Designing a minibinder against a Pedobacter DUF1320 protein

The surface our binder covers is mostly helical, with oily side chains set among polar and charged ones and loops along its edges. It belongs to a DUF1320 domain-containing protein from Pedobacter sp., and the sequence shown may be just one domain of that protein.

Target: MFITKDDYLPQIKQNNLESMIQANPAILTSAEAMALDTLKSYLFDRYDTAKIFAATGTERNMHLVQCGVNLVLHLIYQRLPNHRIAPHVEAAYNETINFLERVADGKNGLDLPRRTNPKTGESQQTFRWGSEKKRSLI

The starting binder has 63 residues, with a leading loop and two helices: QLSFFSPSVAKQVAYVVDDMQEYIEEKEEEAEEEGGEGEEELALAEELFQIFMLLLARAMEAQ

Predicted structure:
């Protein structure tokens, strides 16, 4: 209701509209797959990524959906050799990466399914190779 | 496919479409002034514009 296809059509050249109908989805599909893999890589240690990314509709974490979109838009822009990335796309990408790094480091917690120990069902946080040494100082 | 689009995503993609349209118009003008140089960059920009338009259409349908 807020923005309809008709609201955009007057701003689009006729040949661009015809090109949209013929768009090759492979570029988009690849960017979406790469964005999802990136999200999973940051979340894997602390969260049940299989459960998180199986969610649909309103069950999805909308912050992660927004992160995924930010990554996709940036990945598509990167295909241009000399194009300056739109400032808001670059800023959103940097903010997304910074947020995901803080989540991976445990500095930000998300209200999302955590990894569990298969034997006990209890919440589990898996240390990566480099982080295991940090706990041995106690 | 981005099956998880929301109305706020549609607005973000619309901004990206506008930015890309401006970039293409700049490159079309440059190509005309320079005798057709940059046609490969222009063709790529138009392909990516089509991808952003596809994203926009999907985001609007999810509303």
């Amino acid at each position: 209701m807020f923005i309809t296809k008709d609201d955009y059509l007057p701003q689009i050249k006729q040949n661009n509209l015809e090109s949209m109908i013929q768009a090759n989805p492979a570029i988009l599909t690849s960017a979406e797959a790469m964005a999802l893999d990136t999200l999973k890589s940051y979340l894997f240690d602390r969260y049940d990524t299989a459960k998180i990314f199986a969610a649909t509709g309103t069950e999805r974490n909308m912050h992660l959906v927004q992160c995924g979109v930010n990554l996709v838009l940036h990945l598509i822009y990167q295909r241009l050799p000399n194009h300056r990335i739109a400032p808001h796309v670059e800023a959103a990408y940097n903010e997304t990466i910074n947020f995901l790094e803080r989540v991976a480091d445990g500095k930000n917690g998300l209200d999302l399914p955590r990894r569990t120990n298969p034997k006990t069902g209890e919440s589990q946080q898996t240390f990566r190779w480099g982080s295991e040494k940090k706990r041995s100082l106690i | 496919q981005l099956s998880f689009f929301s109305p706020s995503v549609a607005k973000q993609v619309a901004y990206v479409v506008d930015d890309m349209q401006e970039y293409i118009e700049e490159k079309e003008e440059e190509a005309e002034e320079e005798g057709g140089e940059g046609e490969e960059e222009l063709a790529l920009a138009e392909e990516l514009f089509q991808i952003f338009m596809l994203l926009l259409a999907r985001a609007m349908e999810a509303q």

All structures and binding effects here are computed predictions, and none is measured. Each candidate is built on the running best and compared with it. Its swaps, all in the binder, carry forward only if it comes out ahead.

Problem: What comes of E to V at position 41 with Q to E at position 63?

Solution: The modelled interaction is essentially unchanged. Position 41, in the second helix, trades a faint contact with target N82 for one with P81, while the binder's tail drifts off target M1. The pose shifts, giving binder R58 a salt bridge to target E32 and taking binder F4 off target V65. The starting design stays.

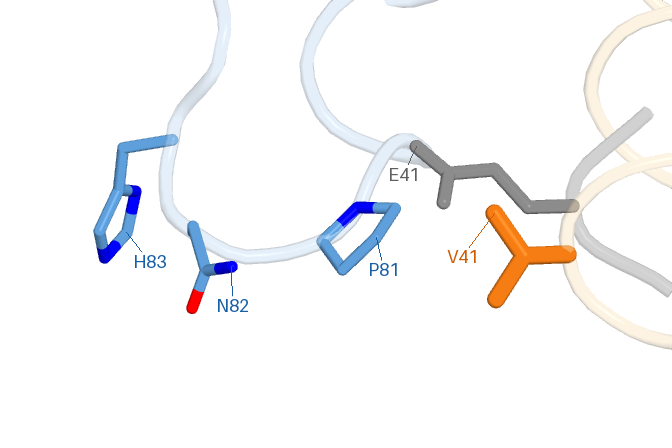
E to V at position 41 near target P81, N82 and H83, with the old side chain gray, the new one orange and target residues blue. Dashes in these pictures mark polar contacts in a single prediction; only those that persist from model to model count as bonds in the text.

Problem: How does the binder take Q to R at position 50 and L to R at position 55?

Solution: The pair is computed to be unfavorable, and no reliable pose emerges. In the starting design these second-helix residues rest on target A23 and L28, respectively. Long, charged arginines probably suit such nonpolar partners poorly, though either swap could be responsible.

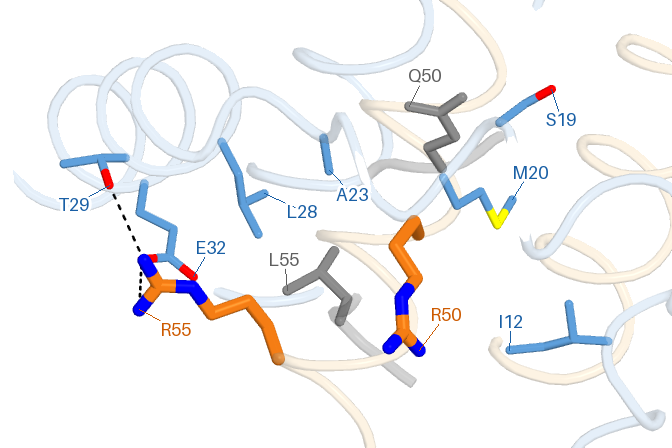
Q to R at position 50 and L to R at position 55, with target M20, A23, L28 and E32 among the neighbors.

Problem: What about L to Y at position 2, in the leading loop?

Solution: This is predicted to boost binding greatly, and it becomes the running best. Leucine lies against target E32, whereas tyrosine reaches L36, F53 and R60 in a shifted pose. Binder F4 also gains target E32, A35 and L36 while losing V65, and binder L48 leaves target I27. The broad ring likely seats the loop better, since it can cover both hydrocarbon and the flat face of an arginine.

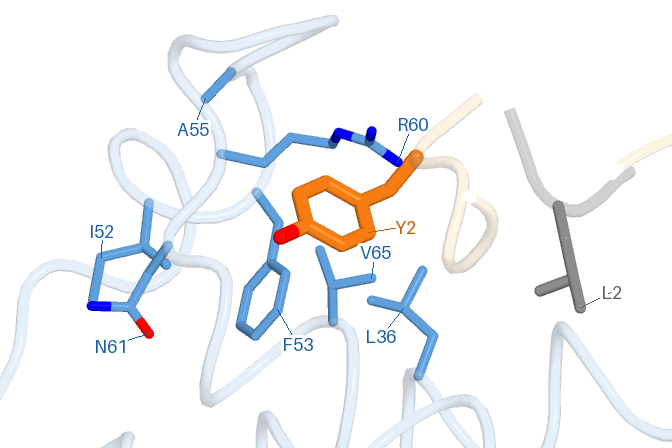
L to Y at position 2 near target L36, F53 and R60, with the old binder laid onto the new pose.

Problem: Now take V to E at position 9 and E to D at position 41. What happens?

Solution: The candidate is far inferior by the score and has no trustworthy pose. Binder V9, in the first helix, sits on target V69 in the running best, and binder E41 leans on target P81. Putting a charge against valine may be costly, but this pairing cannot separate the two swaps.

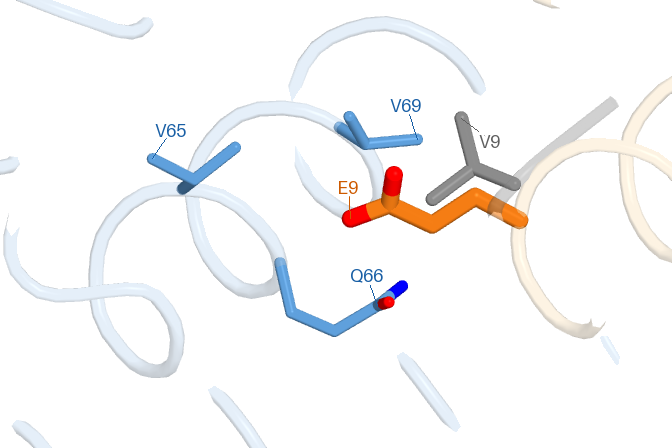
V to E at position 9, beside target V65, Q66 and V69.

Problem: How does Y to N at position 2 fare?

Solution: The modelled interaction gets much weaker, with no dependable placement of the binder. Asparagine is small and polar, and presumably cannot replace the ring's coverage of target L36, F53 and R60.

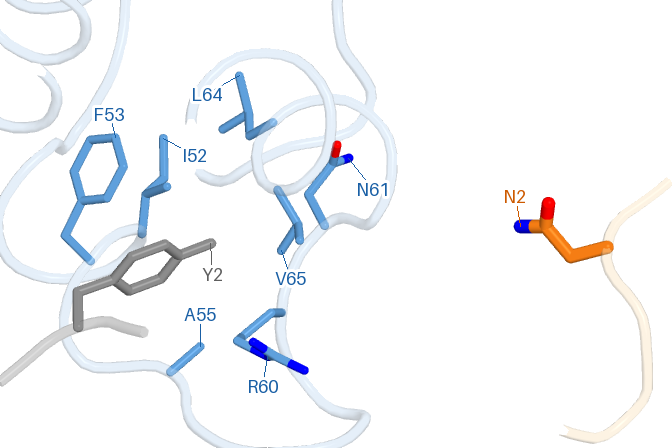
Y to N at position 2, laid onto the earlier pose near target F53, R60 and V65.

Problem: What does E to D at position 41 do alone?

Solution: It is computed to be strongly unfavorable. The shorter side chain only grazes target P81, and binder Y23 loses target L80. Aspartate is also a poorer helix former than glutamate. Still, valine was tolerated here in an earlier pairing, so these contacts hardly explain the size of the drop. The result does show that the swap at position 9 need not have caused that pair's setback.

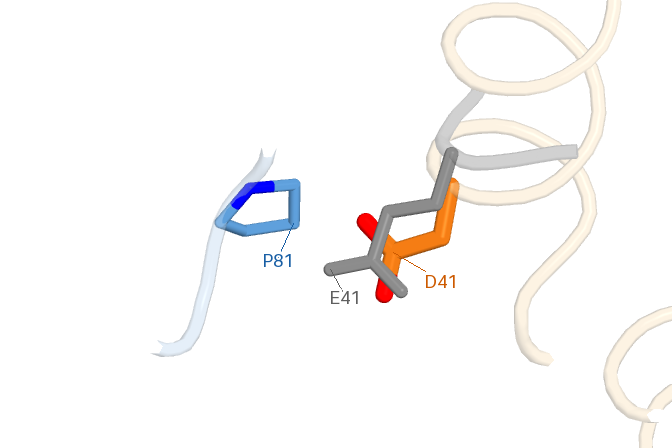
E to D at position 41, next to target P81.

Problem: What follows from S to T at position 6, in the leading loop?

Solution: The swap is predicted to diminish binding. Serine only brushes target R60, M62 and V65, while threonine settles against M62 and V65. Binder Y2 and A10 gain target V65 and Y8, respectively, but binder F5 loses target E32. The branched side chain may disturb the loop, although the contacts give no clear reason.

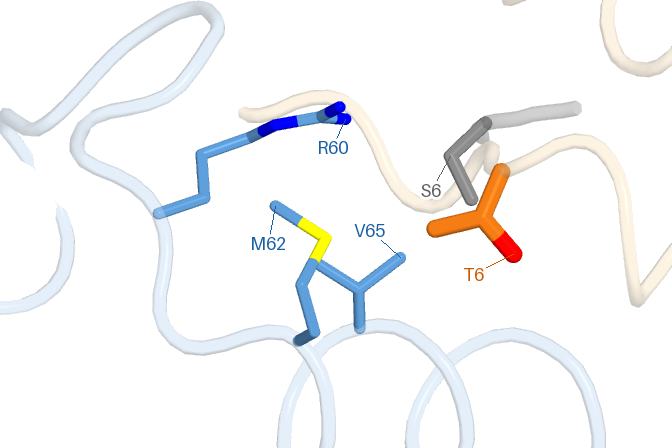
S to T at position 6, among target R60, M62 and V65.

Problem: And Y to D at position 2, together with Y to L at position 15?

Solution: By the score, this candidate is far inferior. Aspartate finds no lasting partner where tyrosine covers target L36, F53 and R60, and binder F4 loses target E32, A35 and V72. In the first helix, L15 gains target H88 where tyrosine had no stable contact. Given the asparagine result, losing the ring at position 2 is the likelier cause.

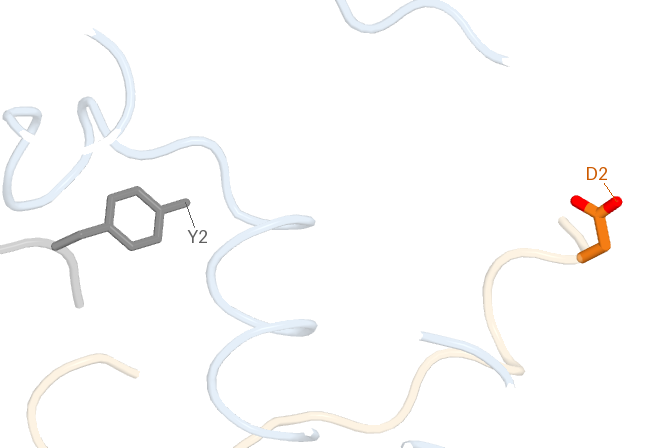
Y to D at position 2, with the old binder laid onto the new pose and no target residue near enough to draw.

Problem: What is the effect of V to A at position 16 and L to M at position 55?

Solution: The modelled interaction gets much stronger, and both swaps join the running best. In the first helix, alanine largely gives up valine's contacts with target L73 and Y77. In the second, methionine keeps target L28 and adds V72 and L73.

Elsewhere, binder F5 gains target L28, binder V9 gains target Q66, and binder Y23 forms a hydrogen bond to target N82. Binder M20 leaves target L80, and the salt bridge from binder R58 to target E32 disappears. A flexible methionine may fill this oily patch better while alanine makes room, but neither swap is tested alone.

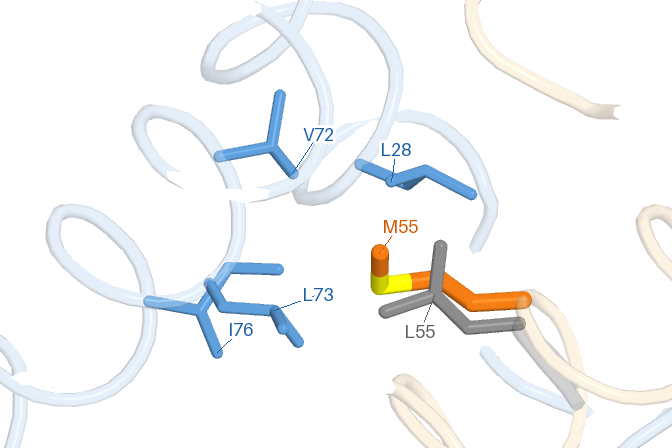
L to M at position 55, with target L28, V72, L73 and I76.

Problem: Where do S to I at position 3 and E to I at position 47 lead?

Solution: They are predicted to diminish binding sharply, leaving no convincing pose. In the running best, the backbone of binder S3 hydrogen-bonds to target R60, and binder E47 lies on target I27 while pairing its charge with R79. Isoleucine cannot make that salt bridge and might also reshape the loop at position 3. Either could matter.

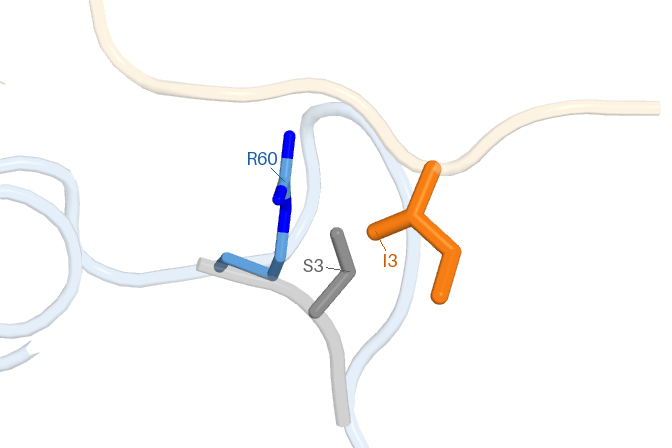
S to I at position 3, laid onto the earlier pose beside target R60.

Problem: What about L to M at position 44 and L to Y at position 48, both in the second helix?

Solution: The combination is computed to be unfavorable. Position 44 keeps target P81, and Y48 adds target I27 to leucine's I76, R79 and L80. Binder M20 regains target L80. However, binder D19 loses its salt bridge to target R84 and its contact with A86, and binder Y23 loses its hydrogen bond to target N82. Extra bulk may nudge the first helix away from that target loop.

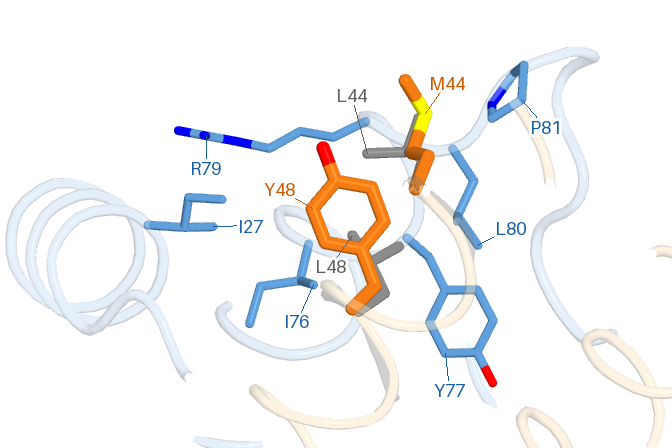
L to M at position 44 and L to Y at position 48, near target I27, I76, R79, L80 and P81.

Problem: How do L to I at position 44 and L to V at position 48 compare?

Solution: The score puts them about level with the running best, which stays. Binder I44 contacts target L80 as well as P81, while V48 keeps target I76 and L80 but misses R79. Binder M20 gains target L80 as binder Y23 loses it, and binder I51 picks up target L28. Compact hydrocarbon side chains seem able to share out this surface in different ways.

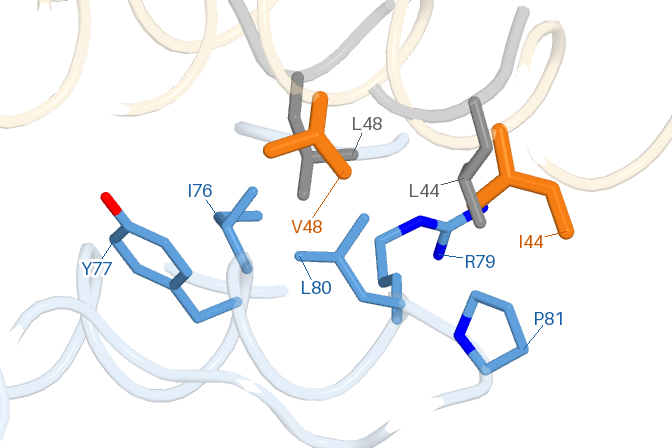
L to I at position 44 and L to V at position 48, by target I76, R79, L80 and P81.

Problem: What happens with E to A at position 28 and R to F at position 58?

Solution: The modelled interaction gets far weaker, and the pose is uncertain. Binder E28, in the first helix, has no regular target partner, and binder R58, in the second, only skims target P25 and L28. Such sparse contacts do not explain the outcome.

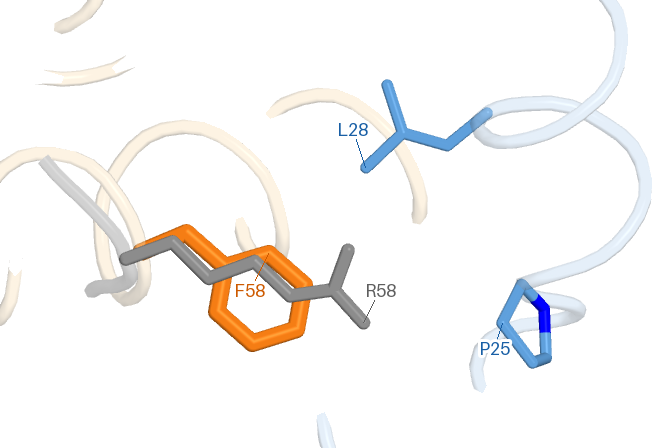
R to F at position 58, near target P25 and L28.

Problem: How does the interface respond to V to F at position 9 and M to F at position 55?

Solution: This pair is computed to be highly unfavorable. Binder F9 adds target N70 to Q66 and V69. Binder F55 keeps target L28 and V72, drops L73, and adds E32, G68 and V69. The pose shifts, and although binder F5 and S6 find new contacts around target Q66, binder Y2 loses target L36, F53 and R60. One or both rings probably push the binder out of its earlier seat.

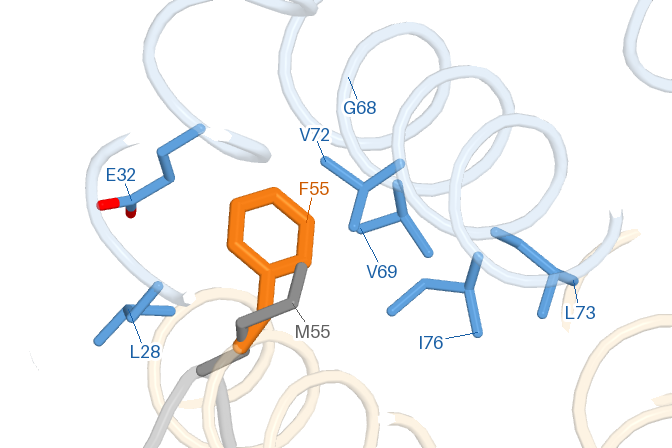
M to F at position 55, with target L28, E32, V69, V72 and L73 among the surrounding residues.

Problem: What does Q to G at position 50 bring?

Solution: Predicted binding hardly moves, so glutamine stays. It rests on target M20 and A23, which glycine merely skirts, along with S19. The binder's own M20 gains target L80, and binder Y23 loses its hydrogen bond to target N82. The glutamine side chain appears to contribute little overall.

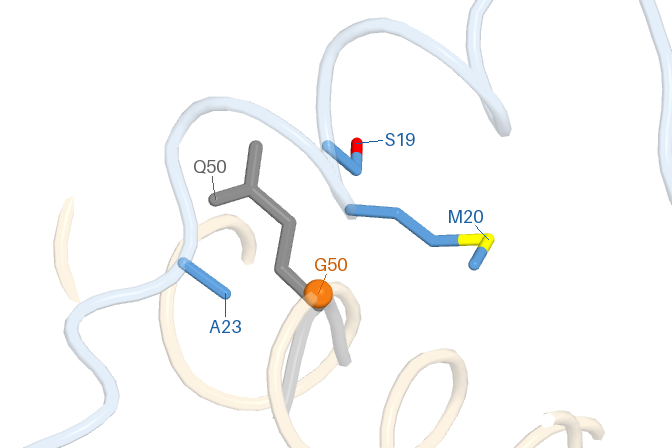
Q to G at position 50, beside target S19, M20 and A23.

Problem: What of Q to N at position 12 and Y to H at position 23, both in the first helix?

Solution: The candidate is much inferior by the score, with no credible pose. Binder Q12 hydrogen-bonds to target Q66 and N70 and lies against L73. Binder Y23 covers target L80 and R84 and hydrogen-bonds to N82. Both replacements are shorter and may fall short of these partners, though their effects cannot be separated.

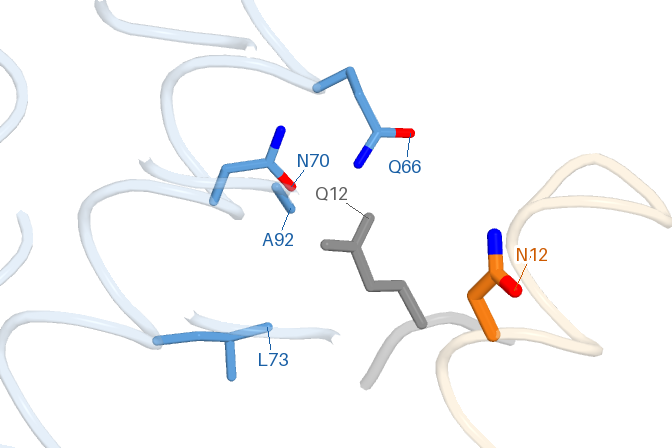
Q to N at position 12, laid onto the earlier pose near target Q66, N70, L73 and A92.

Problem: How does F to L at position 49 turn out?

Solution: The swap is computed to be roughly neutral and is not kept. This second-helix phenylalanine only grazes target I12 and M20, and leucine has no consistent partner, while binder M60 gains target K5. The ring seems peripheral to the interface.

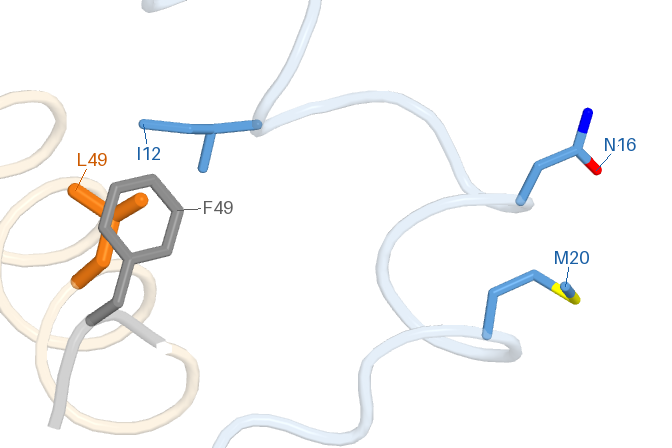
F to L at position 49, near target I12, N16 and M20.

Problem: What results from A to M at position 45 and L to I at position 48?

Solution: The modelled interaction stays about as strong, and the running best stands. Position 45, in the second helix, only brushes target L80 with either side chain. Binder I48 keeps target I76 and L80 but loses R79, as valine did. Farther away, the backbone of binder Q63 gains a hydrogen bond to target R60, and binder Y2 loses target L36.

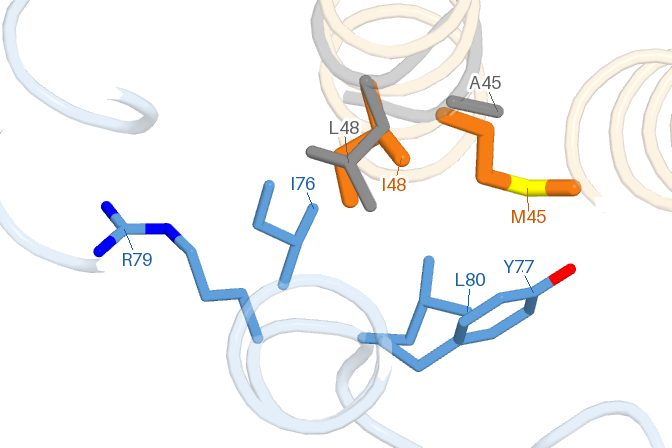
A to M at position 45 and L to I at position 48, with target I76, Y77, R79 and L80.

The best design overall carries L to Y at position 2, V to A at position 16 and L to M at position 55. It is far superior to the start by the score, and its interface is predicted with confidence.

Final sequence: QYSFFSPSVAKQVAYAVDDMQEYIEEKEEEAEEEGGEGEEELALAEELFQIFMLMLARAMEAQ

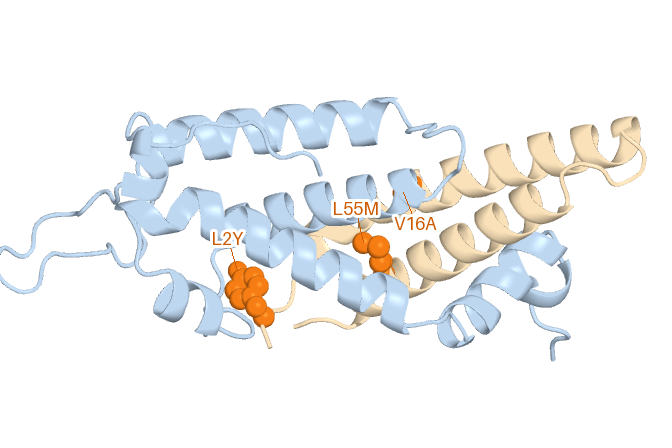
The final complex, with the target pale blue, the binder pale orange and the side chains that differ from the start as orange spheres.

What does this target want from a binder? The predictions favor an aromatic leading loop, most clearly a tyrosine at position 2 against target L36, F53 and R60. Beside it, binder F4 covers target E32, A35, L36, L39, G68 and V72, and the backbones of binder S3 and F5 hydrogen-bond to target R60.

Along the helices, the predictions favor nonpolar side chains that fit without crowding. Binder M55 lies on target L28, V72 and L73, and is favored together with a small A16. Binder V9 meets target V69, binder I51 and F52 cover the patch around target I76, and leucine or a similarly compact residue suits positions 44 and 48. The favored design also keeps polar links from binder Q12 to target Q66 and N70, from binder D19 to target Y77 and R84, from binder Y23 to target N82, and from binder E47 to target R79, though none is tested by a single swap.

The predictions argue against small polar residues at position 2, threonine at 6 and aspartate at 41. Paired swaps also suggest caution with charges at 9 or 55 and with rings at 9, 48 or 55. Positions 49 and 50 tolerate smaller side chains, while extra contacts often bring no predicted gain when established ones are lost elsewhere.